Tuning a minibinder against a bacterial cupin

The surface this binder covers, on a bacterial cupin domain-containing protein, has two parts. One is a group of strands bearing aromatic, aliphatic and polar side chains. The other is a set of loops, rich in proline and glycine, with backbone groups available for hydrogen bonds. The binder is a 63-residue miniprotein with three helices and a short C-terminal tail.

Target sequence: MEQLVEVINLWADEEGVSHFRDIKIPLNAHPMGGALSEPLKTSGLWFRQTEENQDLGWHPAPRRQLVVTLSGGVAELTASDGEARLIHPGDIVLVEDTFGQGHKSKAFDGLPRNSIFIALED

Starting binder: EEQLYLFVAAIKRILKQFGSSPETEEILRFIDEDLDKVKTPEDFEEFDRKLRELLTKYGVLFI

Co-folded model of the target and the binder:
């Protein structure tokens, strides 16, 4: 196997209801060692620190983006289909519910988080 | 259409949680001044595009 990176995908269906799914990004062995994916085109990258006790109500994503949690607390994301996921340091979320009801997010343990947000090119 | 208004409502609600700043005021002013002018499907697409550009300009990331 099976070098891959697991990504949690939050997406919206045609009716604007958001859902979670799990995707696997394949990595190909590199001639110089290690393995890497196909490249992704990006349009911006931010380092972000989320405040204590973050709690945001329903909202769609402002854009397609990868969110990489580096350190800190655990986030809870709730999709509009009712499923909730805990997001721990090391997790990667591909956030694509740019229309519809979107999702909720909160600091599950009340702690701040450090993360990278990467805007994906359409 | 309905999806745009849902997005706008969510954006306005969340921006107000952060209090007033020049950045949030610019976004809110854009909404207040331009949403009433949206009549055609092309107007909706243009408003949506501009709103999302403005959100990116000021680093509105959410999650």
């Amino acid at each position: 196997m099976e070098q891959l990176v697991e990504v949690i995908n939050l997406w919206a269906d045609e009716e604007g209801v958001s859902h979670f799914r799990d995707i696997k990004i394949p990595l190909n062995a590199h001639p110089m060692g290690g393995a890497l994916s196909e490249p992704l085109k990006t349009s911006g990258l931010w380092f972000r620190q989320t405040e204590e006790n973050q709690d945001l109500g329903w909202h769609p994503a402002p854009r397609r983006q990868l969110v990489v949690t580096l350190s800190g607390g655990v986030a809870e994301l709730t999709a509009s289909d009712g499923e909730a996921r805990l997001i721990h340091p090391g997790d990667i979320v591909l956030v694509e519910d740019t229309f519809g009801q979107g999702h909720k997010s909160k600091a599950f343990d009340g702690l701040p988080r450090n993360s990278i947000f990467i805007a994906l090119e359409d | 259409e309905e999806q745009l208004y849902l997005f706008v409502a969510a954006i306005k609600r969340i921006l107000k949680q952060f209090g007033s700043s020049p950045e949030t005021e610019e976004i809110l002013r854009f909404i207040d001044e331009d949403l009433d002018k949206v009549k055609t499907p092309e107007d909706f697409e243009e408003f949506d595009r501009k709103l999302r550009e403005l959100l990116t300009k000021y680093g509105v990331l959410f999650i």

At the start, binder helix 1 lay along the loops, helix 3 reached both loops and strands, and the tail placed L61 and I63 against the strands. A script chose the substitutions, and each mutant was built from and compared with the working design, the best one so far. Every structure and outcome here was computed by a prediction model, not measured in an assay.

The first mutant, F62K in the tail, sharply reduced predicted binding. The phenylalanine had rested against target H59 and P62, with its backbone hydrogen bonded to target R48. With lysine, the model could not place the binder reliably. A flexible, charged chain is probably a poor replacement for a flat ring against histidine and proline.

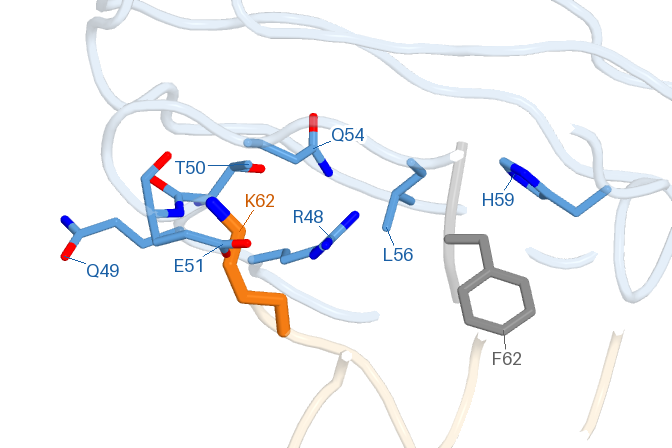
F62K overlaid on the earlier design's pose near target R48 and H59, with the old side chain gray, the new one orange and target residues blue. These views use one predicted model apiece and draw its polar contacts as dashes; only those that persist from model to model count as bonds in the text.

With L6M in helix 1, predicted affinity rose. The leucine had made no consistent contact, whereas methionine lay against target G100 and Q101, and binder Q17 gained a hydrogen bond to the backbone of target D55. The longer, unbranched side chain may reach the loop more easily. This became the working design.

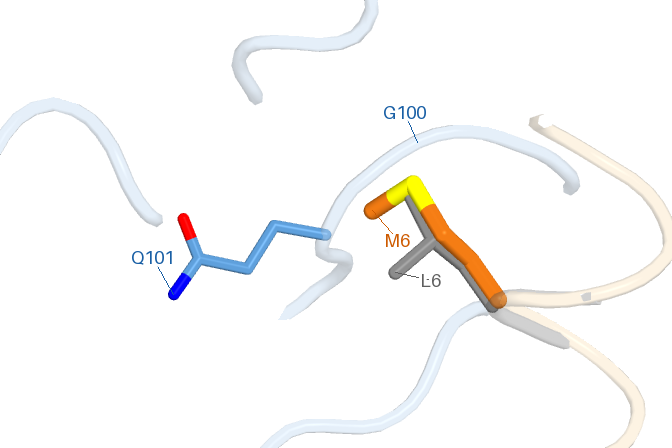
L6M beside target G100 and Q101.

R52V in helix 3, paired with I63F in the tail, was computed to be highly unfavorable. R52 had hydrogen bonded to the backbones of target A61, P62 and T98, while I63 had nestled against target V67, L77 and F117. No dependable complex emerged. Valine cannot make those side-chain bonds and phenylalanine may be too bulky, but the two effects cannot be separated.

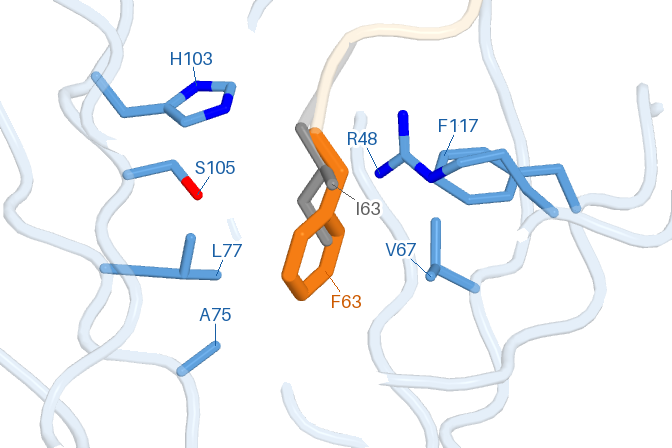
I63F among target V67, L77 and F117.

Q3T and R13L in helix 1, with L55D in helix 3, scored far below the working design. Q3 and R13 had hydrogen bonded to the backbones of target G100 and W58 respectively, and L55 had only grazed target P62 and R63. The binder's position became uncertain. Lost polar reach, a new charge or both could be responsible.

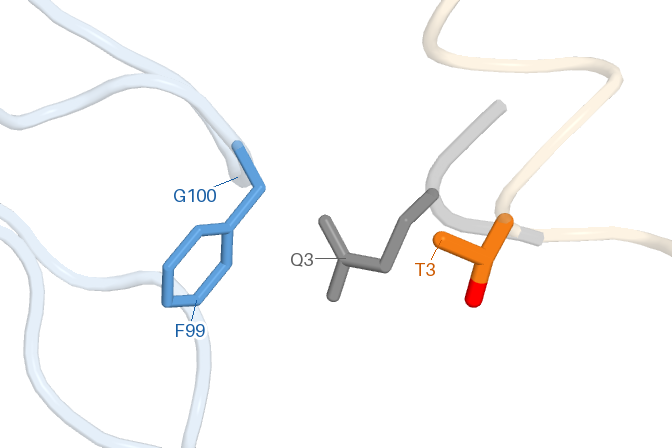
Q3T near target F99 and G100.

Combining I14Y in helix 1 with L61S in the tail made predicted affinity fall steeply. I14 had leaned on target H59, and L61 had sat against target W46, R48 and F117. The mutant had no trustworthy binding mode. Serine offers little to an aromatic patch, and tyrosine may crowd the histidine.

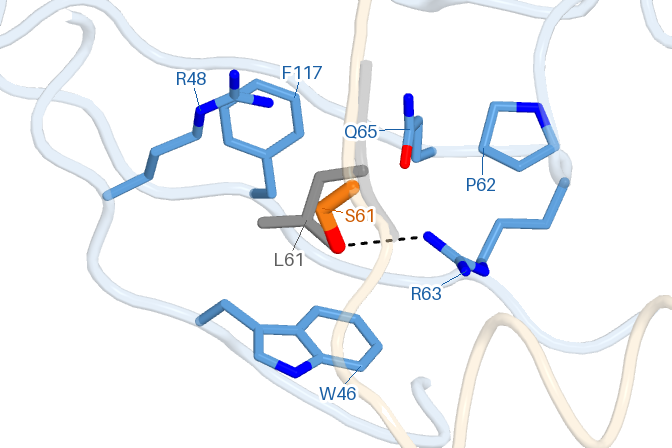
L61S near target W46, R48 and F117.

For R52K, L61A and F62L together, predicted binding was greatly reduced, and the model settled on no clear arrangement. Lysine keeps the charge of R52 but lacks the branched guanidinium group suited to bridging several backbone oxygens. The two tail substitutions stay nonpolar but shrink the side chains that had met target W46, F117 and H59. Any of the three could have mattered.

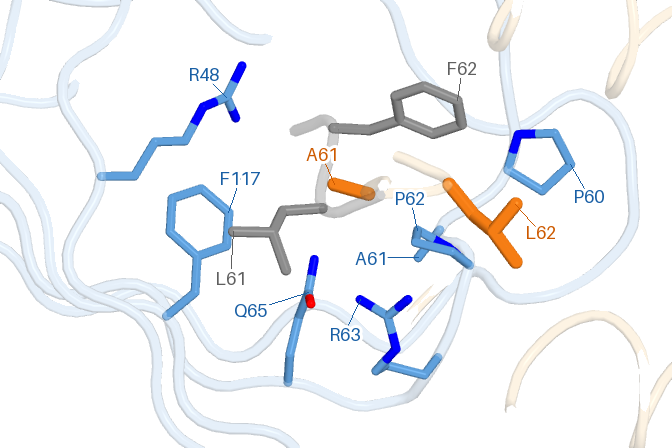
F62L and L61A overlaid on the earlier pose, near target R48, P62 and F117.

F7D in helix 1 with L61K in the tail also scored far lower. F7 had covered target P60 and P62, and L61 the aromatic patch. Without a reliable structure the cause is an inference, but both substitutions put charge where nonpolar surfaces had met.

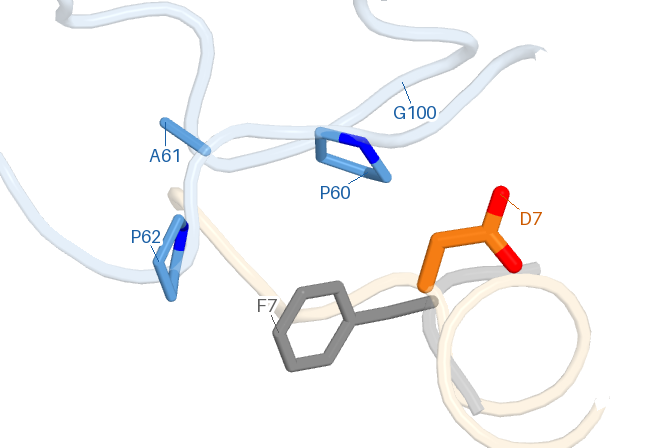
F7D overlaid on the earlier pose beside target P60 and P62.

The tail pair L61I and I63N brought a large fall in predicted affinity. Isoleucine kept the contacts of L61. Asparagine still touched target F117, kept the backbone bond to S105 and added a hydrogen bond to R48, but it left V67 and L77. Elsewhere, binder L55 gained a backbone bond to target R63, and binder Q17 lost its bond to target D55. The new polar contacts apparently could not replace the nonpolar packing, although L61I may share the cost.

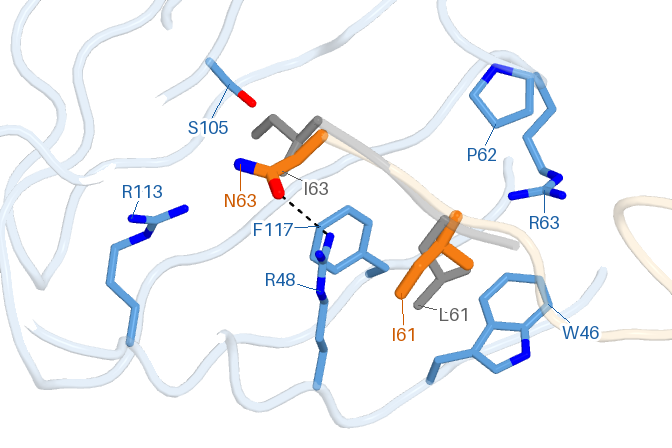
I63N and L61I with target W46, R48, S105 and F117.

Q3H in helix 1, with V60I and F62K in the tail, was computed to be strongly unfavorable. Q3 had bonded to target G100 and the V60 backbone to target R63, but the mutant could not be docked with any certainty. F62K had done the same alone, so this says little about the other two.

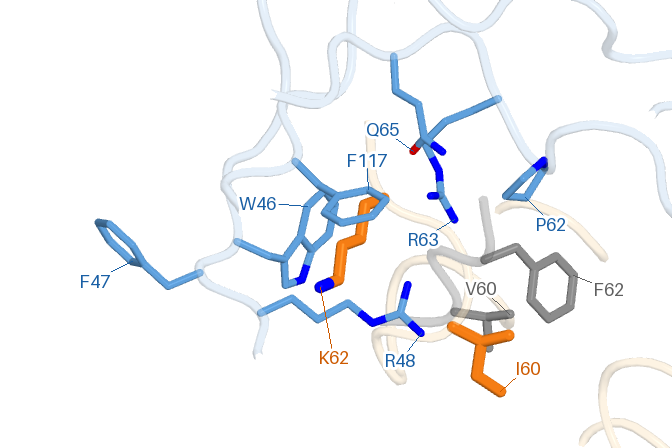
F62K and V60I overlaid on the earlier pose, near target W46, R48 and R63.

L61V on its own reduced predicted binding. Valine held on to target W46 and F117 and the backbone bond to Q65, but lost touch with R48, as did the backbone of binder F62. Being one carbon shorter, it probably fills the site less completely.

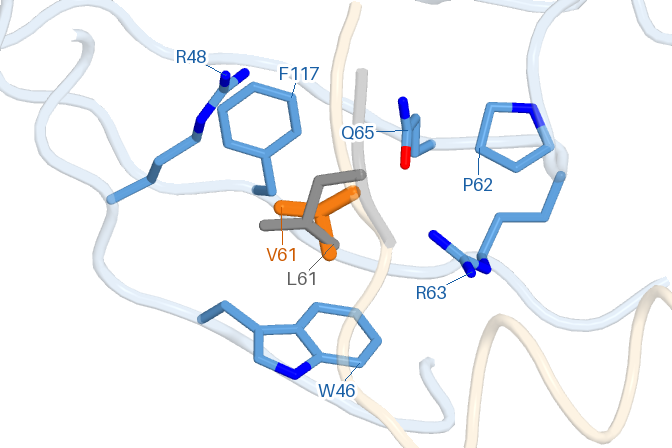
L61V among target W46, R48, Q65 and F117.

Predicted affinity fell heavily with R52M in helix 3, which left no convincing complex. Methionine is long, like arginine, but its side chain cannot donate hydrogen bonds to target A61, P62 and T98. That suggests this position needs the polar head as well as the reach.

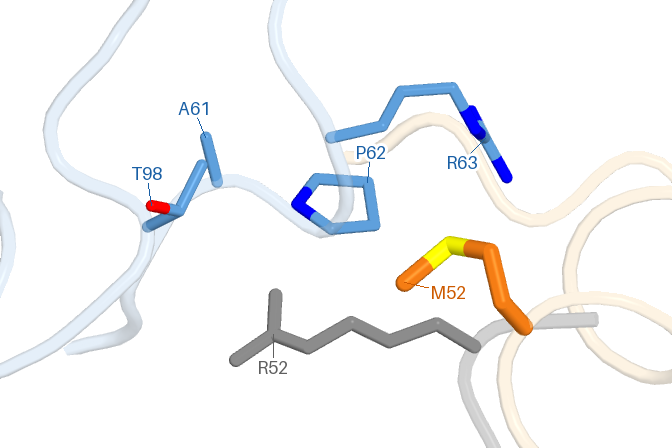
R52M beside target A61, P62 and T98.

L55D alone, also in helix 3, scored far below the working design, with no well-defined placement. The leucine's faint contact with target P62 and R63 does not explain so large an effect. It may support the binder's own fold, or a charge may be poorly tolerated there. This substitution could account for the earlier result with Q3T and R13L.

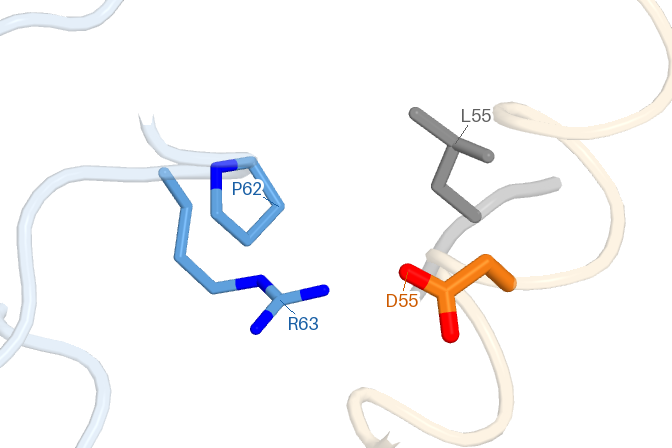
L55D next to target P62 and R63.

The tail substitution L61F was computed to be very unfavorable. An aromatic ring might seem a natural partner for target W46 and F117, yet the model found no secure fit. Taken with valine, this suggests a site that selects for size and shape as well as hydrophobicity.

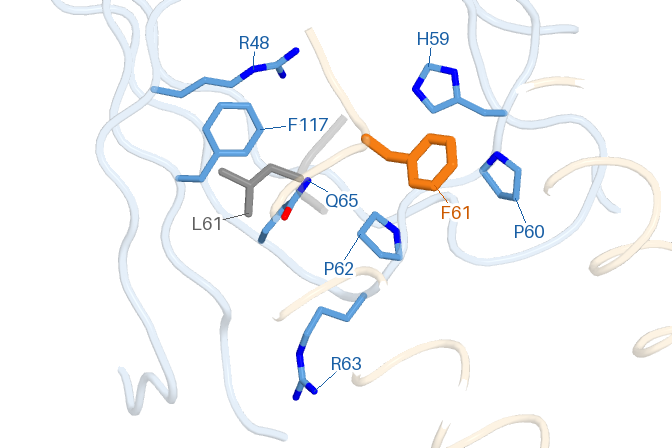
L61F near target R48, P62, Q65 and F117.

With L28M in helix 2, T56D in helix 3 and L61V in the tail, predicted binding was essentially unchanged. Residue 28 stayed off the interface. T56 had touched target W46 and hydrogen bonded to R63, whereas aspartate formed a salt bridge with that arginine. In the tail, V61 met target W46, R48 and F117, its backbone bond moving from Q65 to R48 as that of binder F62 moved the opposite way. Binder I63 also reached target V93 and V95. Since L61V alone was unfavorable, something compensated, plausibly the salt bridge. The working design stayed the L6M mutant.

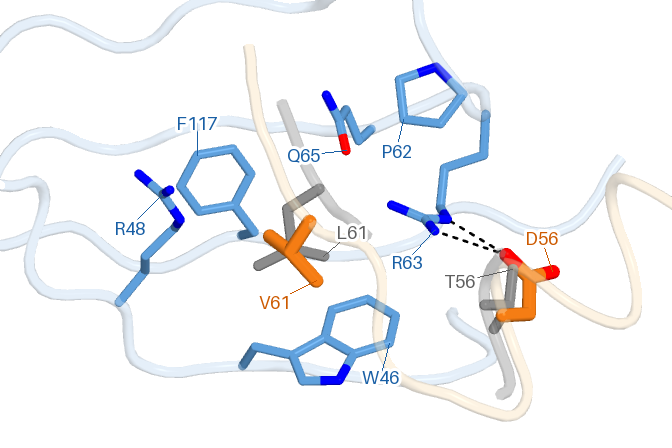
L61V and T56D with target W46, R48, R63 and Q65.

Q3D, A9S and K16G, all in helix 1, improved predicted binding. Aspartate preserved the hydrogen bond to the backbone of target G100 and added contact with F99, while positions 9 and 16 had no lasting target contact before or after. The shorter side chain may suit this loop, but the gain belongs to the three as a group. All joined L6M in the working design.

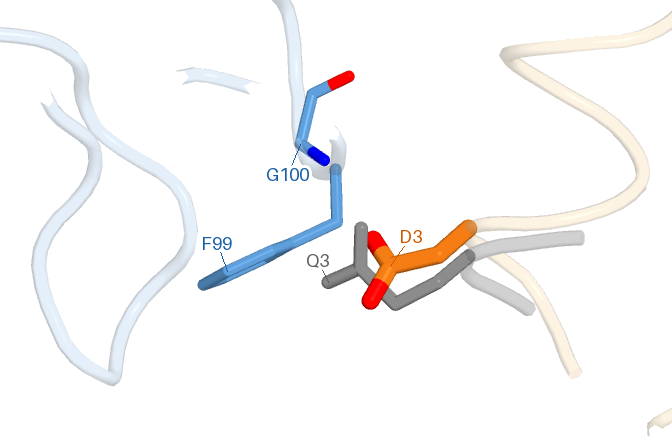
Q3D beside target F99 and G100.

F7T in helix 1, with F62Y and I63R in the tail, greatly reduced predicted binding and left the binder's location unresolved. Each adds polarity to a side chain that had packed on the target: F7 on the prolines, F62 on H59 and P62, and I63 on V67, L77 and F117. Their individual costs are unknown.

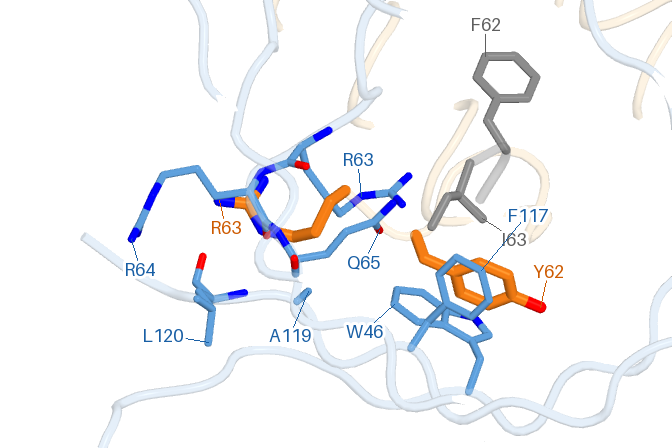
I63R and F62Y overlaid on the earlier pose, near target W46, R63, Q65 and F117.

E1N at the N-terminus and F18Y in helix 1 made predicted affinity rise sharply. Residue 1 remained clear of the target. F18 had only brushed target E51, but tyrosine packed against it and formed a hydrogen bond, while binder M6 lost contact with target Q101. A hydroxyl meeting a carboxylate is the likeliest explanation, though removing the charge at position 1 may have contributed. Both were carried forward.

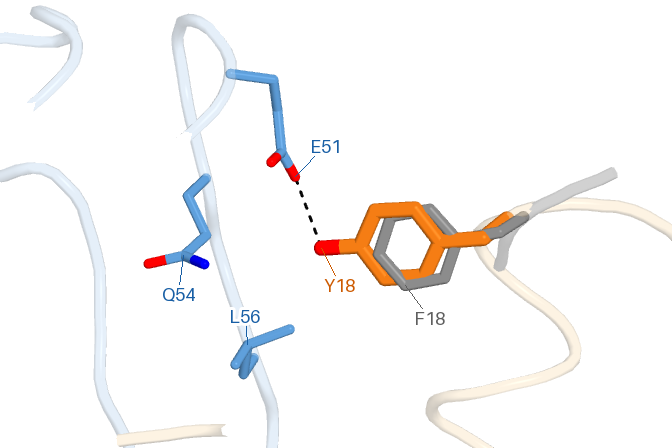
F18Y with target E51, Q54 and L56.

A10T in helix 1 scored below that working design. Threonine touched target H59 as alanine had, and binder R13 gained contact with target G57. However, binder D3 lost both F99 and G100 on the target, and binder F7 lost target P62. The larger, branched side chain may have nudged the helix away from those loops.

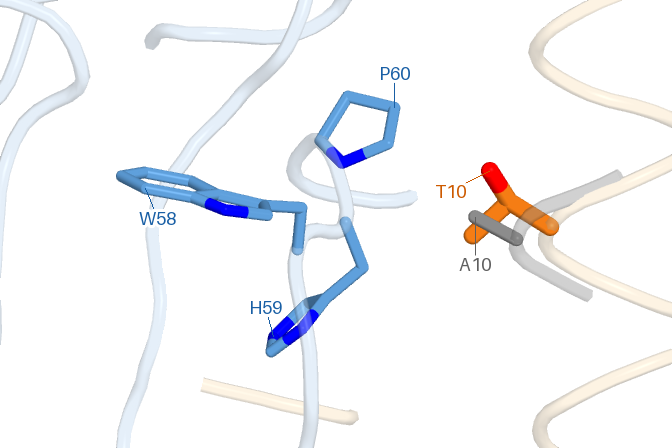
A10T beside target W58, H59 and P60.

The best design overall carried E1N, Q3D, L6M, A9S, K16G and F18Y. It scored far above the start and had a confidently predicted interface.

Final binder: NEDLYMFVSAIKRILGQYGSSPETEEILRFIDEDLDKVKTPEDFEEFDRKLRELLTKYGVLFI

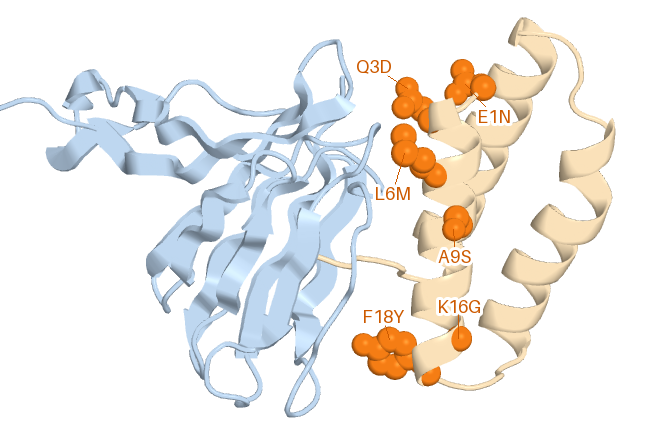
The final complex, with the target pale blue, the binder pale orange and side chains that differ from the start as orange spheres.

Against this target, the predictions favor a nonpolar tail held by backbone hydrogen bonds. That means leucine at binder position 61 against target W46, R48 and F117, phenylalanine at 62 against H59 and P62, and isoleucine at 63 against V67, L77 and F117. Helix 3 is best left with arginine at 52 to bond the loop backbone and leucine at 55. Position 56 can meet target R63 with threonine or, in at least one combination, aspartate.

Along helix 1, the predictions favor a small alanine at 10 and methionine at 6. Tyrosine at 18 for target E51 and aspartate at 3 for target F99 and G100 also look useful, though neither was tested alone. Binder F7, R13 and I14 hold the loops too, but were only changed in combinations. The modelled results argue against charge at 55 or 62, against losing the arginine at 52, against smaller or bulkier side chains at 61 and, less certainly, against polar ones at 7 or 63.